# Editing a nanobody against an ArsR family regulator

The target was an ArsR family transcriptional regulator from unclassified Aquabacterium.

Target sequence: MNVSASVAKIVGVLSCYLRQNPLASDTLVGIAQWWLKSDEVSLVDLAHALKQMEQAGVIEASNAADGQVRYRRTGLNAKVDEALDRFIADS

Starting nanobody, numbered sequentially along the chain: EVQLQESGGGLVQAGGSLRLSCAASGSISSVDTVGWYRQAPGKQREVVAVIYGDGDTDYVDSVKGRFTISRDNAKNTVYLQMNSLKPEDTAVYYCNVASYRYGRTQEWGKGTLVTVSS

Predicted complex (target, then binder):
Amino acid sequence: MNVSASVAKIVGVLSCYLRQNPLASDTLVGIAQWWLKSDEVSLVDLAHALKQMEQAGVIEASNAADGQVRYRRTGLNAKVDEALDRFIADS
Amino acid sequence: EVQLQESGGGLVQAGGSLRLSCAASGSISSVDTVGWYRQAPGKQREVVAVIYGDGDTDYVDSVKGRFTISRDNAKNTVYLQMNSLKPEDTAVYYCNVASYRYGRTQEWGKGTLVTVSS
Repeated sequence: MNVSASVAKIVGVLSCYLRQNPLASDTLVGIAQWWLKSDEVSLVDLAHALKQMEQAGVIEASNAADGQVRYRRTGLNAKVDEALDRFIADS
Repeated sequence: EVQLQESGGGLVQAGGSLRLSCAASGSISSVDTVGWYRQAPGKQREVVAVIYGDGDTDYVDSVKGRFTISRDNAKNTVYLQMNSLKPEDTAVYYCNVASYRYGRTQEWGKGTLVTVSS
């Protein structure tokens, strides 16, 4: 069974969300609840998708004042936009 | 709920400066993401600048080096300093607060018009 196919779909959904919501920033649990619009997504698969997107340079993690880790797109520039669009097309 | 009011817009000649303010009626949490968007006539609303809960900022390429976003949490106010203005910066400017604690609502202001004459 190829787990990467499910992860690829999650990457596509997250990329579409970030294209439509460039200011979005949320925790792992918040992303599952509010960005994915699905109650069936495995947090393990989501974590793998976020890791893949971090490695691709389109998402970054940050620590906010409340001590929680939040994920957001790495920049508002065209290069990040193009990378997100490629993830959407390949998903 | 937070209500937002932008101010500081107006008519300015190219090369000039303006400082926009966004005052909130309630507390903006230090972890909320705050940003500025703009919408030129006949165009889609586009992001301009962001300040995140960790204090990091970012800008679209067309305004980098000219615009600076900042926030004063004690005053519940976010600012956009706009220098070296160009006619292409003419738009209604909106501030936006994304709240993480109350259902991921985004709060928008009513906008302030900036007109940059050539």

All structures and effects on binding were computed by a model, not measured.

## Step 1: Gly35, Tyr52 and Arg104

Changing the nanobody's Gly35 to Met, Tyr52 to Asp and Arg104 to Trp made it far less likely to bind, by the model. Tyr52 had rested against target Arg72, while Arg104 had paired with target Asp26 and leaned on Trp34. No reliable pose emerged to show which replacement mattered, and the starting design remained the current lead.

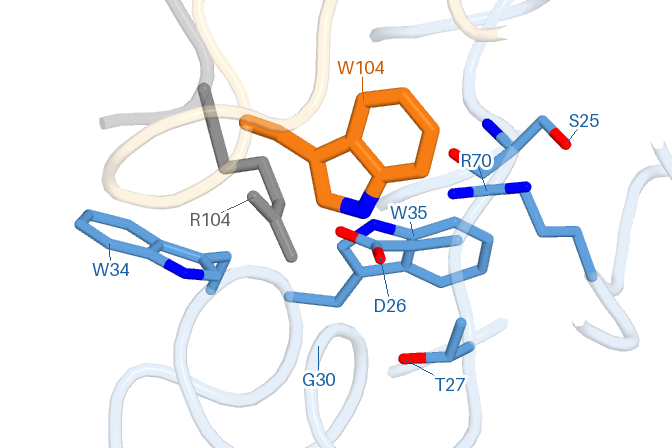
Arg104 to Trp, overlaid on the earlier pose, with the old side chain gray, the new orange, and target residues including Asp26 and Trp34 blue. Dashes in these pictures mark polar contacts in a single prediction; the text counts only contacts that most of the models share.

## Step 2: Val31, Asp56 and Arg104

With Val31 to Tyr, Asp56 to Ser and Arg104 to Pro, the model found binding less likely. Tyr31 lost valine's packing against target Ala64, Asp66 and Arg70, and Ser56 offered target Arg72 a hydrogen bond in place of a salt bridge. Pro104 still met target Trp34 but had no charge for Asp26.

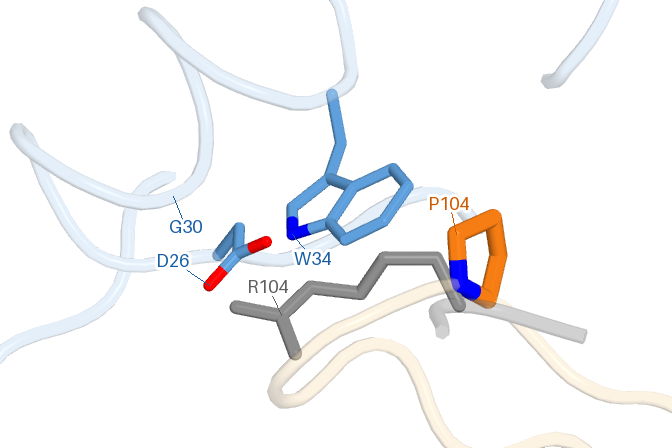
Arg104 to Pro beside target Asp26 and Trp34.

## Step 3: Asp58

Asp58 to Arg, in CDR2, was predicted to be more likely to bind and became the current lead. The aspartate had packed against target Leu76 and hydrogen-bonded to its backbone. Arginine kept that packing, added target Gly75, bonded to the Thr74 backbone and formed a salt bridge with Glu60. Binder Asp56 also ceased to crowd that glutamate, so better charge pairing probably outweighed the nearness of target Arg72.

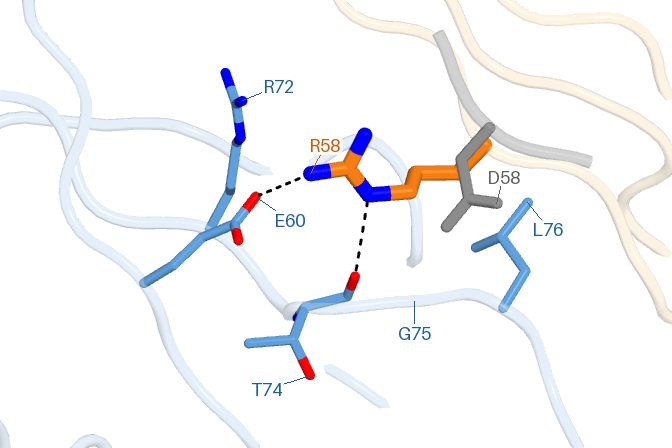
Asp58 to Arg among target Glu60, Arg72, Thr74 and Leu76.

## Step 4: Arg104

Arg104 to Ile, in CDR3, lowered the modelled likelihood of binding. The salt bridge to target Asp26 and packing against Trp34 gave way to a glancing contact with Tyr17. A short, branched hydrocarbon apparently lacked the reach and charge this spot needed.

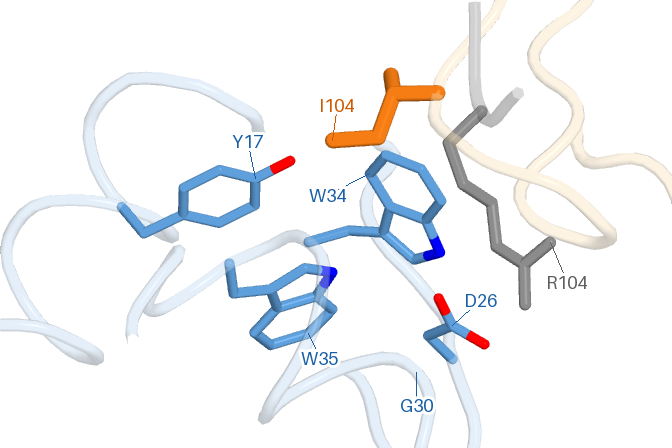
Arg104 to Ile with target Tyr17, Asp26 and Trp34.

## Step 5: Ser30, Tyr52 and Tyr59

Ser30 to Gly, Tyr52 to Trp and Tyr59 to Asp left binding about as likely in the model, and were not kept. Positions 30 and 59 had only grazed the target. Trp52 gave up target Ser25 but still lay against Arg72, suggesting that another aromatic ring can serve there.

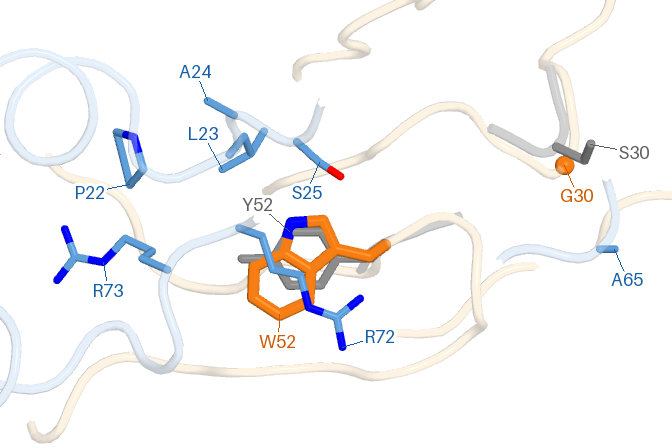
Tyr52 to Trp and Ser30 to Gly near target Ser25, Ala65 and Arg72.

## Step 6: Ala98, Tyr102 and Gln106

Ala98 to Met, Tyr102 to Gly and Gln106 to Arg made binding more likely by the model, and all were carried forward. Only Arg106 steadily engaged the target, hydrogen-bonding to Asn21, which glutamine had merely brushed. Packing also changed elsewhere, so that bond cannot take sole credit.

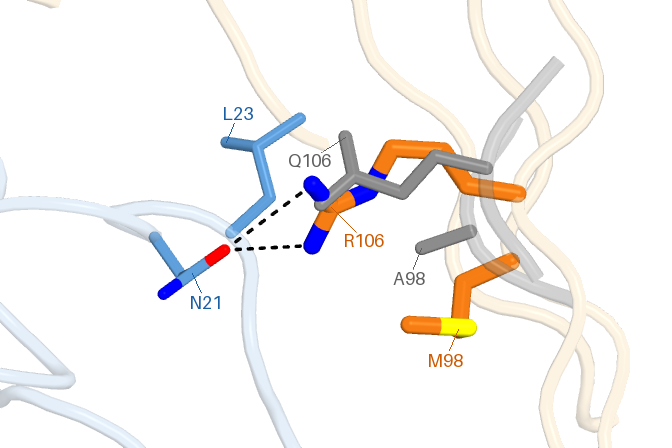
Gln106 to Arg and Ala98 to Met with target Asn21 and Leu23.

## Step 7: Tyr100

After Tyr100 to His, the model judged the nanobody less likely to bind. Tyrosine had bonded to the backbone of target Ser25 and covered Asp26 and Arg70, which the smaller ring scarcely reached. Binder Arg104 and Arg106 lost their contacts too, hinting at a wider disturbance of CDR3.

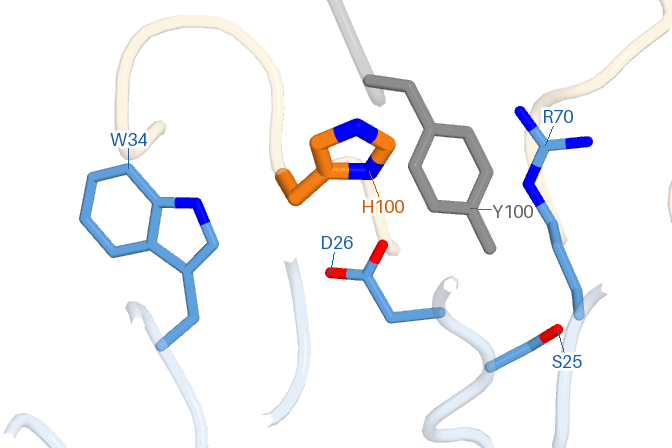
Tyr100 to His near target Ser25, Asp26 and Arg70.

## Step 8: Asp54, Asp56 and Gly103

Asp54 to Arg, Asp56 to Pro and Gly103 to Ala sharply reduced the predicted chance of binding, and the model could not place the variant reliably. Both aspartates had formed salt bridges with target Arg72. Removing them and bringing in a positive charge is a plausible cause, though proline may also have strained the loop.

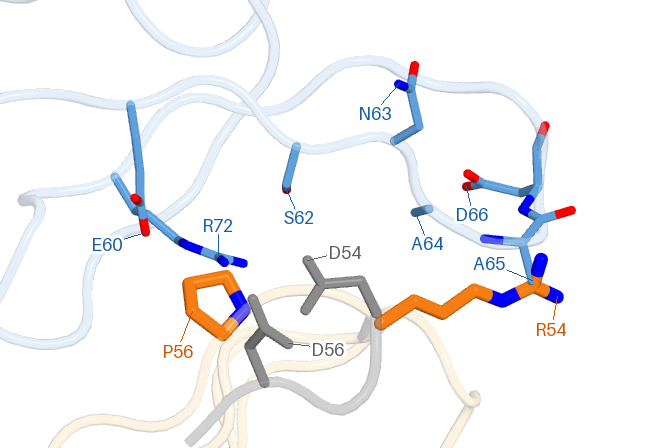
Asp54 to Arg and Asp56 to Pro, overlaid on the earlier pose near target Glu60 and Arg72.

## Step 9: Tyr52, Arg58 and Arg104

Combining Tyr52 to Glu, Arg58 to His and Arg104 to Tyr left the design much less likely to bind, by the model. The replacements removed the ring against target Arg72 and the positive partners of Glu60 and Asp26. With no trustworthy pose, the new contacts were unknown.

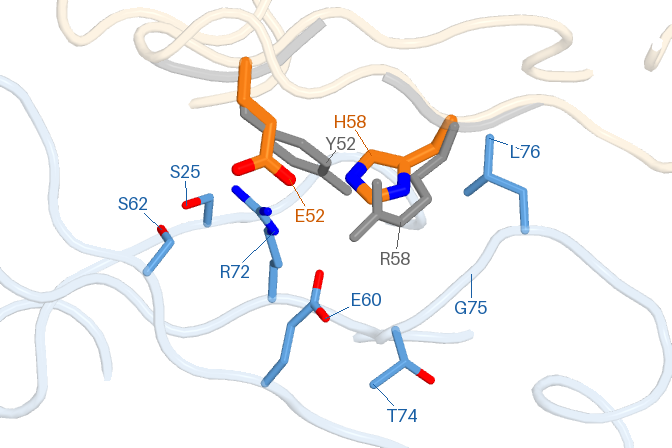
Arg58 to His and Tyr52 to Glu, overlaid on the earlier pose near target Glu60 and Arg72.

## Step 10: Thr33, Arg104 and Arg106

For Thr33 to Ala, Arg104 to Ser and Arg106 to Gly, binding was predicted to be far less likely. None of the smaller residues held the target steadily, so the arginines' links to target Asp26, Trp34 and Asn21 vanished. The nanobody shifted, and new CDR2 hydrogen bonds to target Leu23 and Ser62 evidently did not compensate.

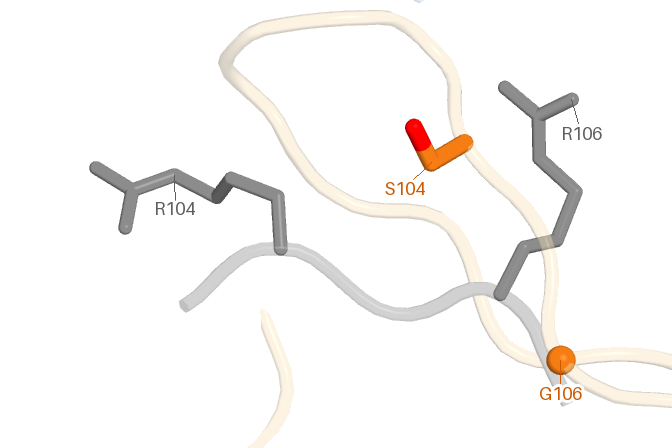
Arg104 to Ser and Arg106 to Gly, with the old binder overlaid on the new pose.

## Step 11: Thr33, Asp54 and Arg104

Thr33 to Lys, Asp54 to Asn and Arg104 to Leu made binding much less likely in the model, with no dependable pose. Neutral residues replaced partners of target Arg72 and Asp26. Lysine may also have been too long where threonine had skimmed target Leu23 and Ser25.

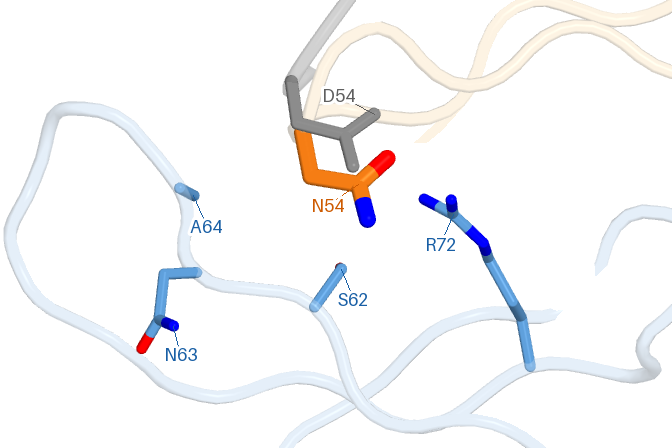
Asp54 to Asn, overlaid on the earlier pose near target Ser62 and Arg72.

## Step 12: Arg58, Tyr100 and Arg104

With Arg58 to Asp, Tyr100 to His and Arg104 to Pro, the computed likelihood of binding fell steeply. The salt bridges to target Glu60 and Asp26 disappeared, and binder Asp56 again sat near the glutamate. In the shifted pose, His100 bonded to target Ser25 and Trp34, apparently too little in exchange.

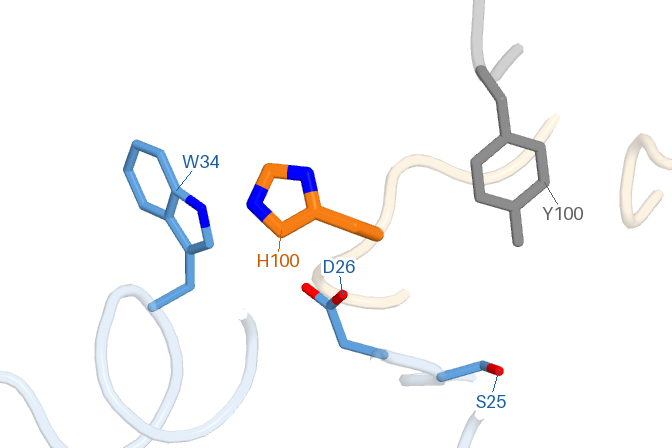
Tyr100 to His near target Ser25 and Trp34, with the old binder overlaid on the new pose.

## Step 13: Met98

Met98 to Gly was less likely to bind, according to the model. Methionine had no stable target contact and glycine only grazed target Leu23, so direct contacts explain little. The effect may have been indirect, since binder Tyr100 lost its bond to target Ser25 and its packing against Arg70.

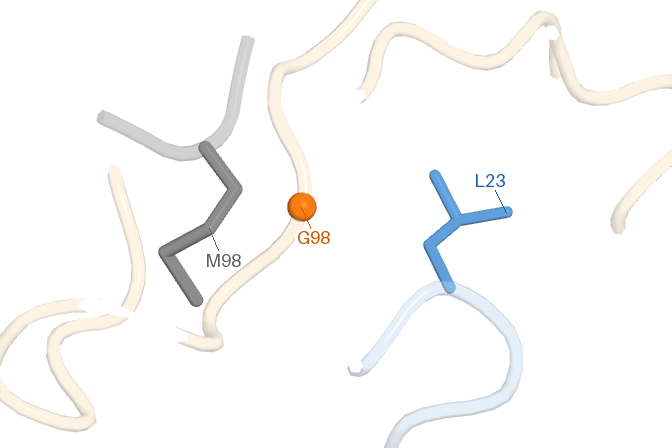
Met98 to Gly beside target Leu23.

## Step 14: Val50, Asp54 and Tyr59

Val50 to Phe, Asp54 to Gln and Tyr59 to Leu gave a design the model considered far less likely to bind. Phe50 extended its packing from target Leu23 to Pro22 and Leu76, while Leu59 stayed peripheral. Gln54 traded the salt bridge with target Arg72 for a hydrogen bond to Ser62. Either lost charge or added bulk could be responsible.

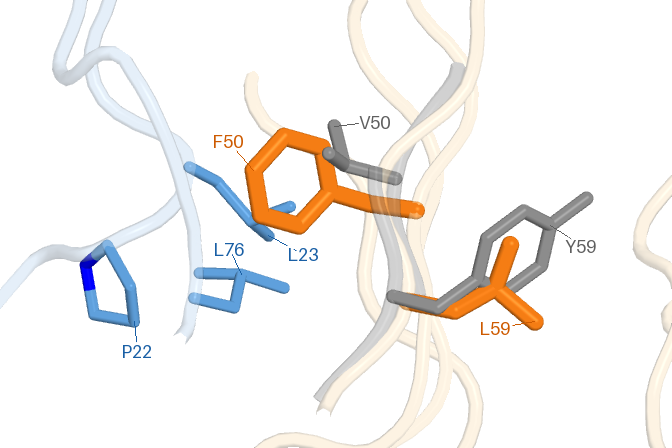
Val50 to Phe and Tyr59 to Leu with target Pro22, Leu23 and Leu76.

## Step 15: Thr33

Thr33 to Ser, in CDR1, reduced the predicted likelihood of binding. Serine gained a hydrogen bond to the backbone of target Leu23. Losses elsewhere may have outweighed it: binder Val31 left target Asp66, binder Val47 left target Leu23, and binder Tyr100 lost its bond to target Ser25.

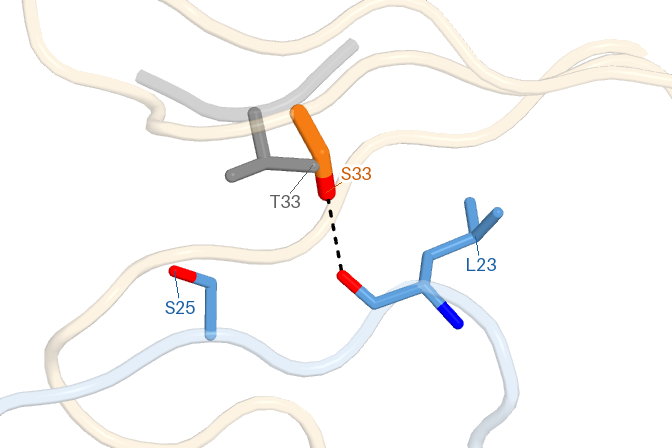
Thr33 to Ser beside target Leu23 and Ser25.

## Step 16: Arg58

Arg58 to Lys was about as likely to bind, by the model, so the current lead kept arginine. Lysine preserved the salt bridge to target Glu60 and the bond to the Thr74 backbone. What seemed to matter was a positive charge on a long side chain.

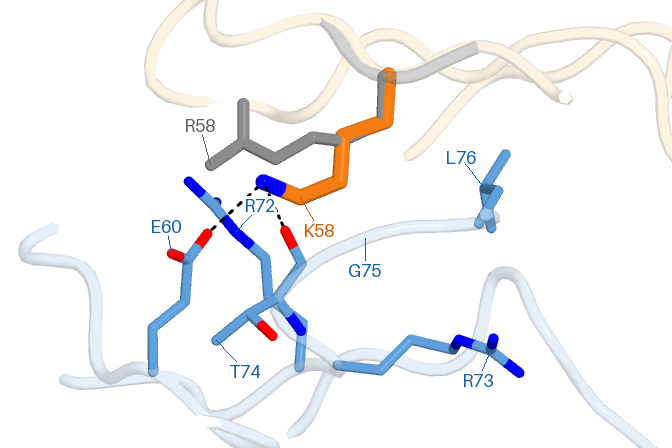
Arg58 to Lys among target Glu60, Thr74 and Leu76.

## Step 17: Tyr52, Asp56 and Arg104

Tyr52 to Asp, Asp56 to Tyr and Arg104 to Tyr made modelled binding far less likely and yielded no convincing pose. The ring at 52 and acid at 56 had both engaged target Arg72. Swapping them may have spoiled that fit, but target Asp26 lost its partner at the same time.

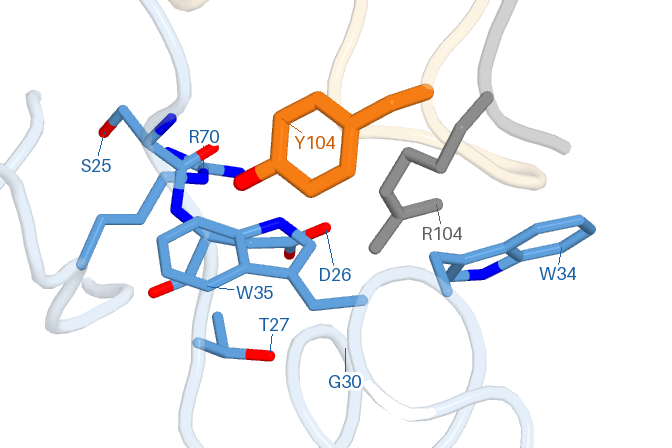
Arg104 to Tyr, overlaid on the earlier pose near target Asp26 and Trp34.

## Step 18: Tyr100

Tyr100 to Glu left the predicted chance of binding essentially unchanged and was not adopted. Glutamate lost the ring's packing and sat near the like charge of target Asp26, but formed a salt bridge with Arg70. That compensation, which histidine had lacked, may explain why it was tolerated.

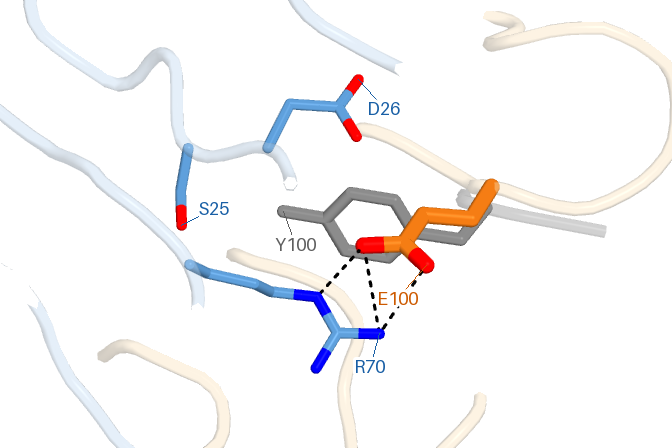
Tyr100 to Glu near target Asp26 and Arg70.

## Step 19: Thr33, Gly53 and Met98

Together, Thr33 to Ser, Gly53 to Ser and Met98 to Gly made the nanobody more likely to bind, by the model, and were kept. Ser33 again bonded to the backbone of target Leu23. Ser53 bonded to the backbone of target Ala65, where glycine had made no lasting contact, and binder Asp32 engaged target Ser25 and Arg70. The replacements at 33 and 98 had each hurt alone, so the gain presumably came from Ser53 or from the combination.

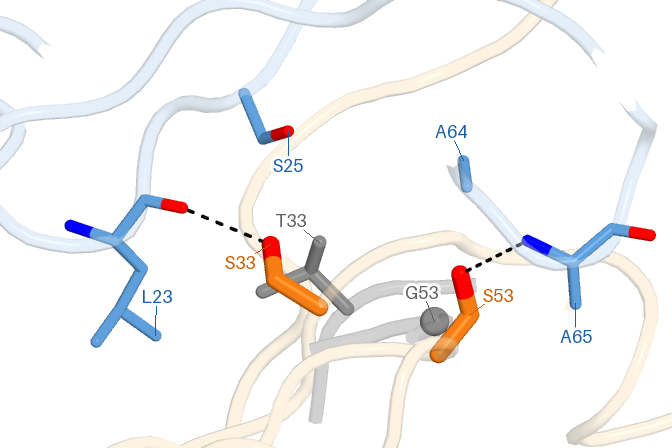
Thr33 to Ser and Gly53 to Ser with target Leu23, Ser25 and Ala65.

## The resulting design and the target's preferences

Step 19 gave the best design, far more likely to bind than the start by the model. It carried Thr33 to Ser, Gly53 to Ser, Asp58 to Arg, Ala98 to Gly, Tyr102 to Gly and Gln106 to Arg.

Final sequence: EVQLQESGGGLVQAGGSLRLSCAASGSISSVDSVGWYRQAPGKQREVVAVIYSDGDTRYVDSVKGRFTISRDNAKNTVYLQMNSLKPEDTAVYYCNVGSYRGGRTREWGKGTLVTVSS

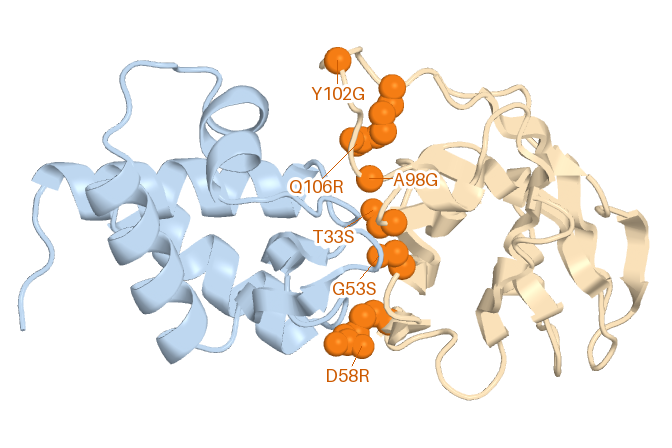
The final complex, with the target pale blue, the binder pale orange and side chains that differ from the start as orange spheres.

The predictions favor a CDR2 that matches the target's charges: Arg or Lys at 58 for target Glu60, and aspartates at 54 and 56 with an aromatic ring at 52 for target Arg72, although those three positions were never changed alone. Binder Tyr37, Val47 and Val50 supply hydrophobic cover for target Pro22, Leu23 and Leu76. Serines at 33 and 53 reach the target's backbone and were favored together with Gly98.

In CDR3, the predictions favor Tyr or Glu over His at 100, and Arg at 104. Every variant replacing Arg104 fared worse, though neither it nor Tyr100 remained among the final design's steady contacts. The changes to avoid are an acid at 58, stripping away the partners of target Arg72 and Asp26, and gaining a hydrogen bond at the expense of the surrounding packing.